The starting design is a 94-residue minibinder that lays its first strand and second helix against a WYL domain-containing protein from Conexibacter sp. W3-3-2.

Target: MRAISERALRNFLAGDGGNLRADLAPSARVSLPSVALRLDRVLSVRWSERGRAVMATVVASDRHGASLTLGYELGVEQRGRWFVAGIHNDPAAG

Starting design: MKRTLKLTIEIIISADNDEEAEKIEKGLEEFKKNYPDFKVEIEKLSDLTFRVKITHEAKDYDPDEDDDGTFHTLLDELLKAHDDLYDMVKEIKQ

Predicted starting complex, target first:
């Protein structure tokens, strides 16, 4: 679970919709950020309290090296393998 | 339920000499004055090094009704402000 969450978030933050699509469920719609960020480190990945999402806290940087901590909720579903059904900011994690 | 969404970036700025540090410090105070919509915190870590934290916020944020649009707007505006700060420092260093 950590590996797919990290890969999906790396592509999401970078604005790489093409590579992100490989991890998305067929019907998933994700709003990409307009400014690219580099995923520097994954601080934590855990199941949500209800077990239907993955909660991730990461450190990212912009193109000039400013640092920020961001939280995300990744909806997940299993269709033979795990797919990301959605990606949403989780302000409680950040 | 509505709350305030805040995003903070941290930037470390290093001067090459005392004259440059003085120009950077003055430029940082002018930046803070010129960007009243942001909370700009400037800390001098040493004679040649500054830590700058820039916080941007949106009040009346409702995560249950928001499709991450508020988060993306705050992030975009915050990173644009950082681009402006970076350009100012770059001009001082030329």
């Amino acid at each position: 679970m950590r590996a797919i969450s990290e890969r999906a978030l790396r592509n999401f933050l970078a604005g790489d919709g093409g590579n992100l699509r490989a991890d998305l469920a067929p019907s998933a719609r994700v709003s990409l950020p307009s400014v690219a960020l580099r995923l520097d480190r994954v601080l934590s990945v855990r199941w949500s309290e209800r077990g239907r999402a993955v909660m991730a806290t990461v450190v990212a940087s912009d193109r000039h090296g400013a640092s920020l901590t961001l939280g995300y909720e990744l909806g997940v579903e299993q269709r033979g393998r795990w797919f990301v059904a959605g990606i949403h900011n989780d302000p409680a994690a950040g | 339920m509505k709350r305030t969404l805040k995003l903070t970036i941290e930037i470390i700025i290093s001067a090459d000499n005392d004259e440059e540090a003085e120009k950077i410090e003055k430029g940082l105070e002018e930046f803070k004055k010129n960007y009243p919509d942001f909370k700009v915190e400037i800390e001098k870590l040493s004679d040649l090094t500054f830590r700058v934290k820039i916080t941007h916020e949106a009040k009346d944020y409702d995560p249950d009704e928001d499709d991450d649009g508020t988060f993306h707007t705050l992030l975009d505006e915050l990173l644009k402000a950082h681009d402006d700060l970076y350009d100012m420092v770059k001009e001082i260093k030329q």

The binder's strand pairs with the target's through backbone hydrogen bonding between binder Glu10 and target Ser67. Its helix runs from target His88 and Asn89, past the loop holding Ser34, to Asp62, Arg63 and His64. All structures here are computed, and binding changes express how a prediction rates each variant's interface, with nothing measured. Each trial makes substitutions in the parent sequence, the best binder so far.

The first trial, F71H/H82Y, brings a large predicted loss. In the parent, binder Phe71 rests against target Leu70, Tyr72 and Asn89, while binder His82 hydrogen-bonds to target Asp62. The variant has no reliable placement, so a more polar ring at 71 and a bulkier one at 82 are both suspects.

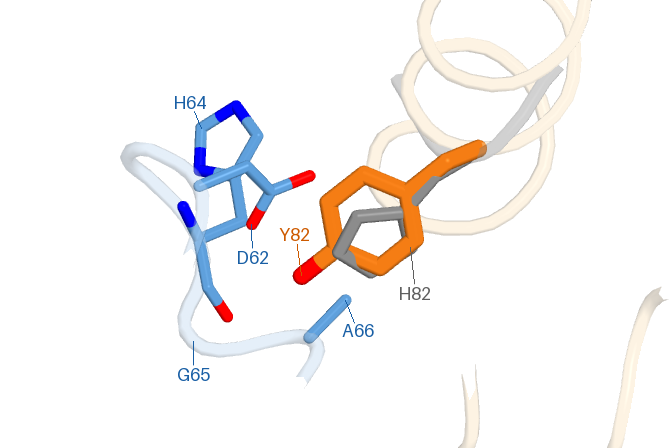
H82Y near target Asp62, His64 and Ala66, with the variant laid onto the parent's pose (old side chain gray, new orange, target residues blue). These views use one predicted model apiece and draw its polar contacts as dashes; a bond that most other predictions lack is treated as absent in the text.

With H82M/D83M, computed binding goes down sharply. Methionine can reproduce neither binder His82's hydrogen bond to target Asp62 nor binder Asp83's salt bridge to target Arg63. That may explain why no convincing complex emerges.

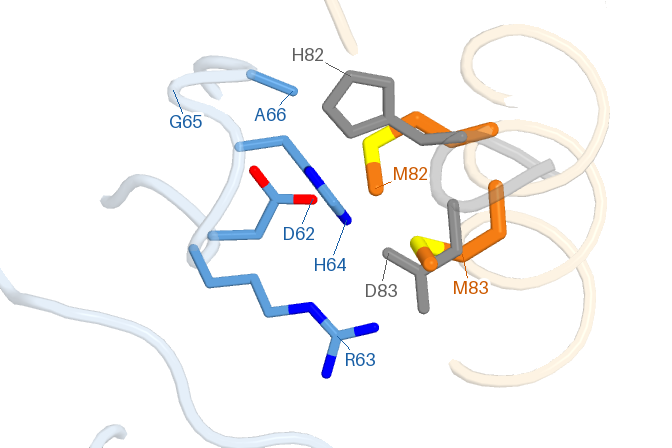
H82M and D83M beside target Asp62, Arg63 and His64.

H72D/L79V comes out ahead in the prediction. Binder His72 reached the backbone of target Ser31; Asp72 instead hydrogen-bonds to both backbone and side chain of target Ser34, a natural role for a short carboxylate. The smaller Val79 still touches target Asp62, while binder Leu75 takes over the contact with target Val35. Either substitution could be responsible, and both enter the parent sequence.

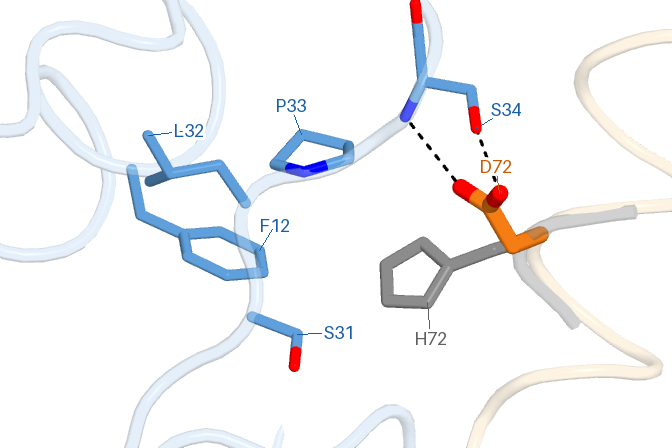
H72D beside target Ser31, Pro33 and Ser34.

L7Y/D72N is predicted to diminish binding greatly. Binder Tyr7 meets target Leu70 more fully than leucine did, but Asn72 loses the hydrogen bonds to target Ser34 and only grazes Pro33. The strand pairing at target Ser67 also disappears, perhaps because the larger ring displaces the binder's strand.

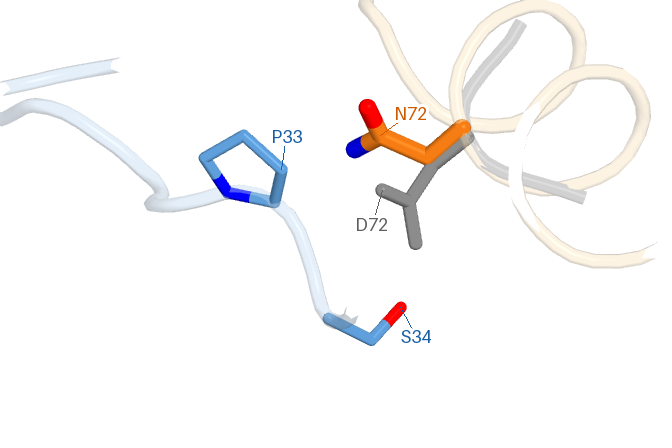
D72N near target Pro33 and Ser34.

E10L/F71T falls far behind in the prediction. Binder Leu10 keeps the pairing with target Ser67, which uses only backbone atoms. Thr71 gains a hydrogen bond to target Asn89 but no longer reaches Leu70, suggesting that a polar contact cannot replace the ring's nonpolar surface.

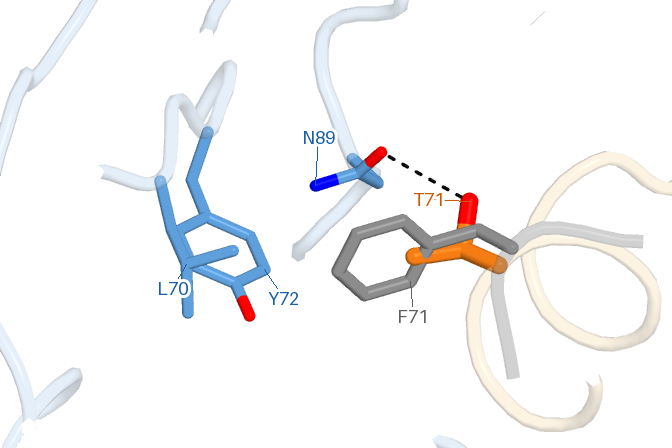
F71T among target Leu70, Tyr72 and Asn89.

For M1N/K6R/D72Q, the result is a predicted loss. Binder positions 1 and 6 stay clear of the target before and after. The longer, neutral Gln72 leans on target Pro33 and gives up the hydrogen bonds to Ser34, making it the likeliest cause.

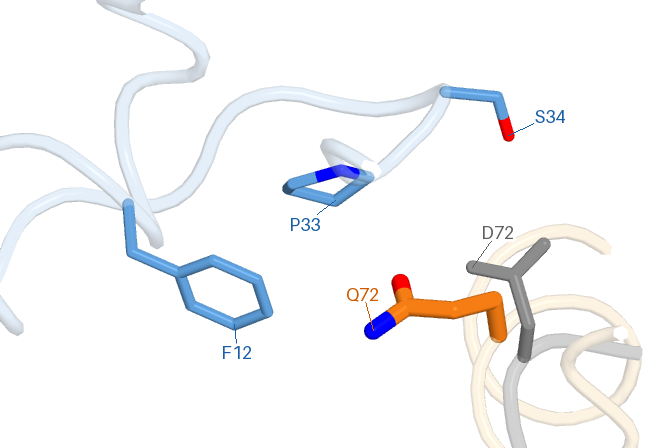
D72Q near target Phe12, Pro33 and Ser34.

Computed binding drops steeply with I9V/F71L. Both side chains remain hydrophobic but shrink: binder Val9 keeps target Leu68 and loses Ala66, while Leu71 keeps target Asn89 and loses Leu70. Size and shape therefore seem to matter at one or both positions.

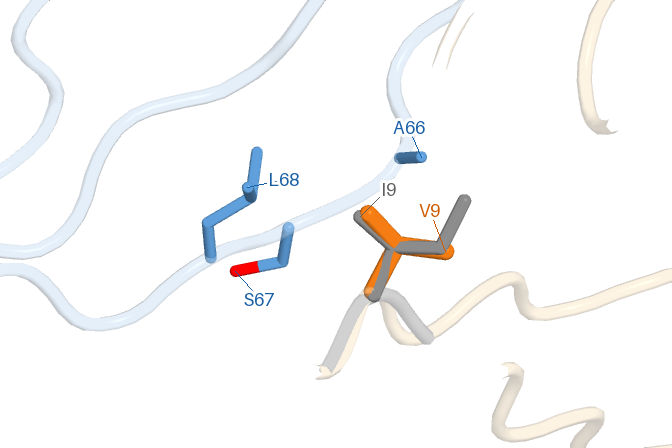
I9V against target Ala66, Ser67 and Leu68.

L7Q/Y61W gives a large predicted loss. Binder Gln7 only brushes the target strand around Leu70, much as leucine did, and Trp61 lies against target Pro91 as tyrosine did. These contacts do not explain the result.

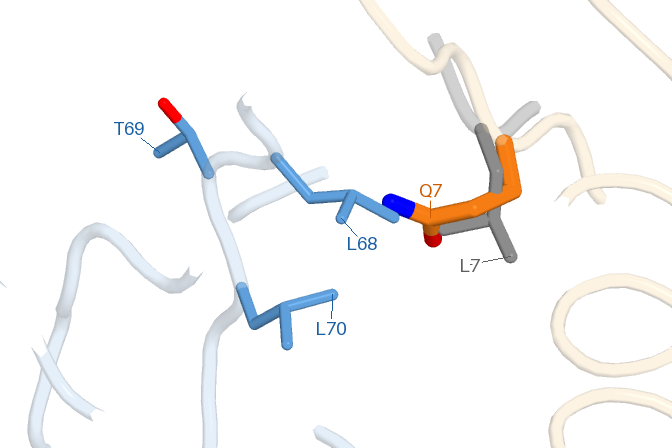
L7Q alongside target Leu68, Thr69 and Leu70.

T49V/D67I is predicted to boost binding. Binder position 49 lies away from the target with either residue. Asp67 had no lasting contact, whereas Ile67 settles against target Pro91, and binder Asp68 gains a hydrogen bond to target His88. A hydrophobic partner for the proline ring is a plausible reason, though the substitutions are not tested apart. Both are carried forward.

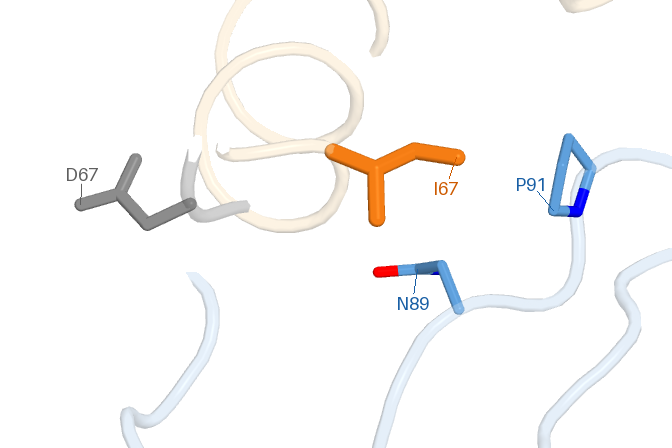
D67I near target Asn89 and Pro91, with the old binder laid onto the new pose.

E10L/D83E leaves computed binding about level, so the parent stays. Binder Leu10 again preserves the strand pairing, and Glu83 keeps the salt bridge to target Arg63 while dropping the hydrogen bond to His64. Leucine's apparent harmlessness here points to F71T as the cause of the earlier E10L/F71T loss.

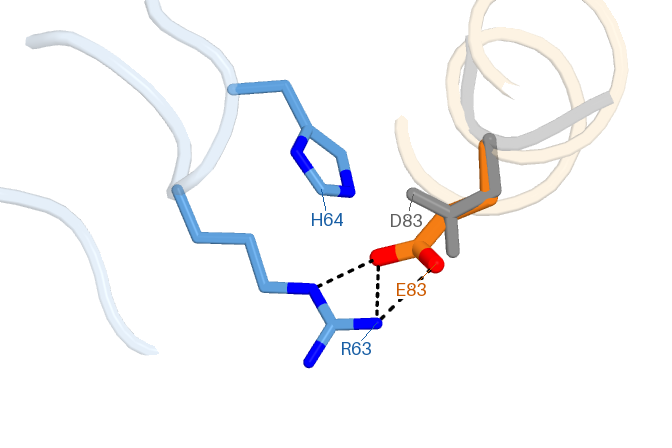
D83E beside target Arg63 and His64.

L7F/I67V/L75F comes out far behind in the prediction, with no dependable pose. In the parent, binder Leu75 fits against target Val35 and Leu37, and Leu7 skims target Leu70. Two new rings could crowd this area, while valine offers target Pro91 less surface than binder Ile67 did.

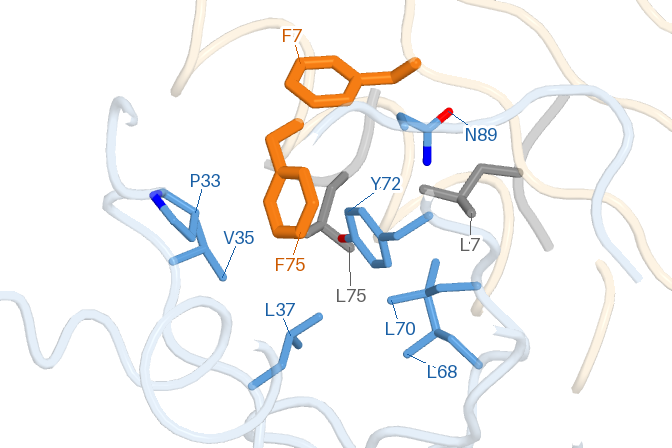
L75F and L7F near target Val35, Leu37, Leu68 and Leu70.

A large predicted loss follows I9Y/F71S, and the binder cannot be placed with confidence. Tyrosine may be too big where binder Ile9 met target Ala66 and Leu68, and serine removes the ring that lay against target Leu70 and Asn89.

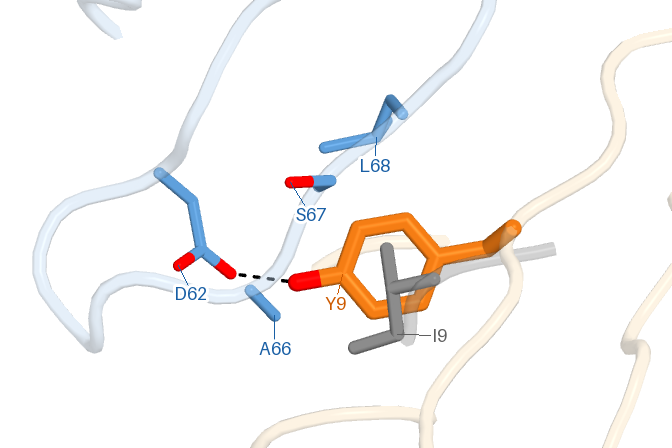
I9Y near target Asp62, Ala66 and Leu68.

D72Y/H82Q/D83L sends computed binding far down. It replaces the binder's hydrogen-bonding partners for target Ser34 and Asp62 along with its countercharge for Arg63. No trustworthy pose remains to show which change matters most.

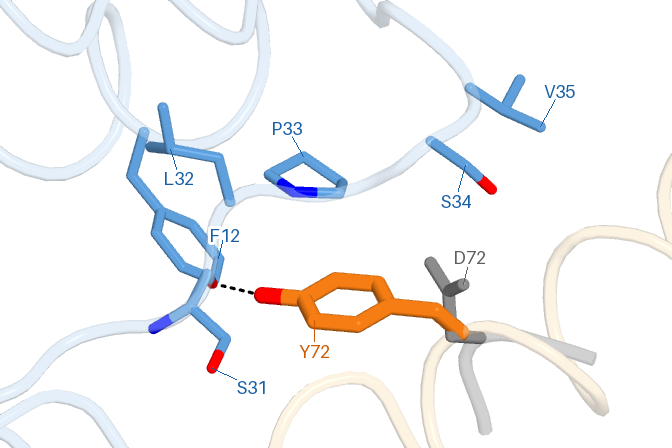
D72Y by the target loop from Ser31 to Val35.

T8V/D72S/D83E is predicted to diminish binding markedly. Binder position 8 stays marginal, and Glu83 retains the salt bridge to target Arg63. Ser72 hydrogen-bonds to the side chain of target Ser34 but no longer to its backbone. Since D83E was tolerated earlier, losing the carboxylate at 72 is the leading explanation.

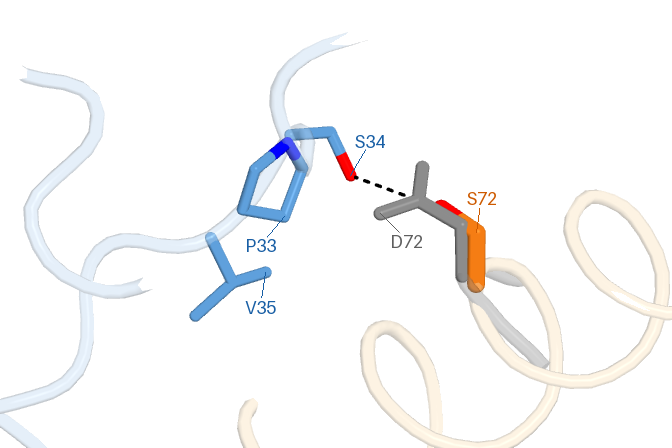
D72S next to target Pro33, Ser34 and Val35.

With L5F/Y86K, the predicted loss is large and the pose uncertain. Binder Leu5 had touched target Pro91, and binder Tyr86 had lain against target His64. Phenylalanine may fit the first spot poorly, while lysine removes a flat ring and adds positive charge near target Arg63.

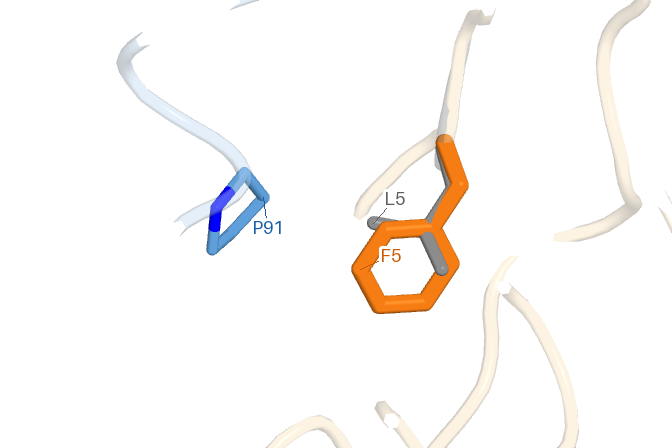
L5F near target Pro91, with the variant laid onto the parent's pose.

V79P/D83K lands far behind in the prediction, without a credible complex. Proline in place of binder Val79, which touched target Val35 and Asp62, probably distorts the helix. Lys83 puts a like charge where aspartate paired with target Arg63.

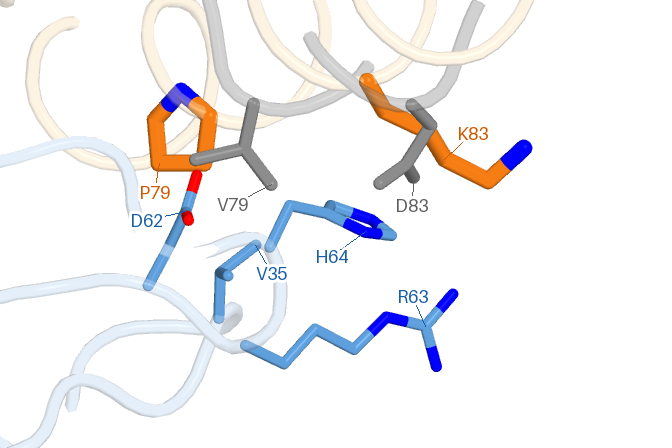
V79P and D83K near target Val35, Asp62, Arg63 and His64.

Y61E/D64H/D76V yields a predicted gain and becomes the parent sequence. Binder loop positions 61 and 64 make no persistent target contact in this parent or in the variant. Binder Asp76 sat against target Val35, whereas Val76 only lightly touches Ser34 and Val35. Removing a charge beside a nonpolar residue might help, but the contacts offer no clear explanation.

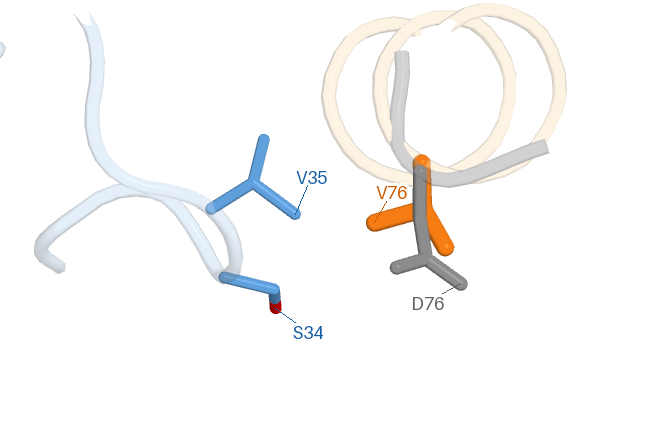
D76V beside target Ser34 and Val35.

The best design overall carries T49V/Y61E/D64H/D67I/H72D/D76V/L79V. It comes out far ahead of the start in the prediction, with a confidently modelled interface.

Final design: MKRTLKLTIEIIISADNDEEAEKIEKGLEEFKKNYPDFKVEIEKLSDLVFRVKITHEAKDEDPHEDIDGTFDTLLVELVKAHDDLYDMVKEIKQ

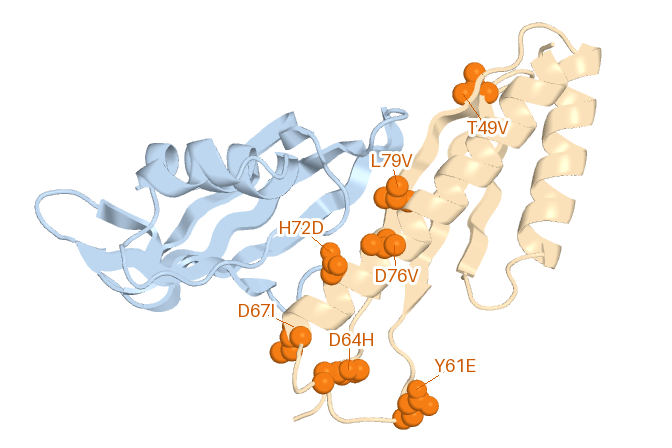
The whole final complex, with the target pale blue, the binder pale orange and side chains that differ from the start as orange spheres.

Because substitutions come in groups, preferences at single positions are inferences. The predictions favor a binder that keeps its backbone pairing with target Ser67, where the side chain at binder position 10 seems flexible, and surrounds it with well-sized hydrophobic residues. These are Ile9 against target Ala66 and Leu68, Leu75 against target Val35 and Leu37, Leu5 and Ile67 against target Pro91, and aromatic Phe71, which finally rests on target Asn89 and Pro91.

Along the binder's helix, they favor Asp68 for target His88 and Asn89, Asp72 for the backbone and hydroxyl of target Ser34, His82 for target Asp62, an acidic residue at 83 for target Arg63, and Tyr86 against target His64. Valine is accommodated at binder positions 76 and 79. The changes to avoid, judging by the predicted losses they accompany, are replacing Phe71, Asp72 or His82, resizing Ile9, substituting Leu7, enlarging Leu5 or Leu75, trading Tyr86 for lysine, removing or reversing the charge at 83, and putting proline in the helix.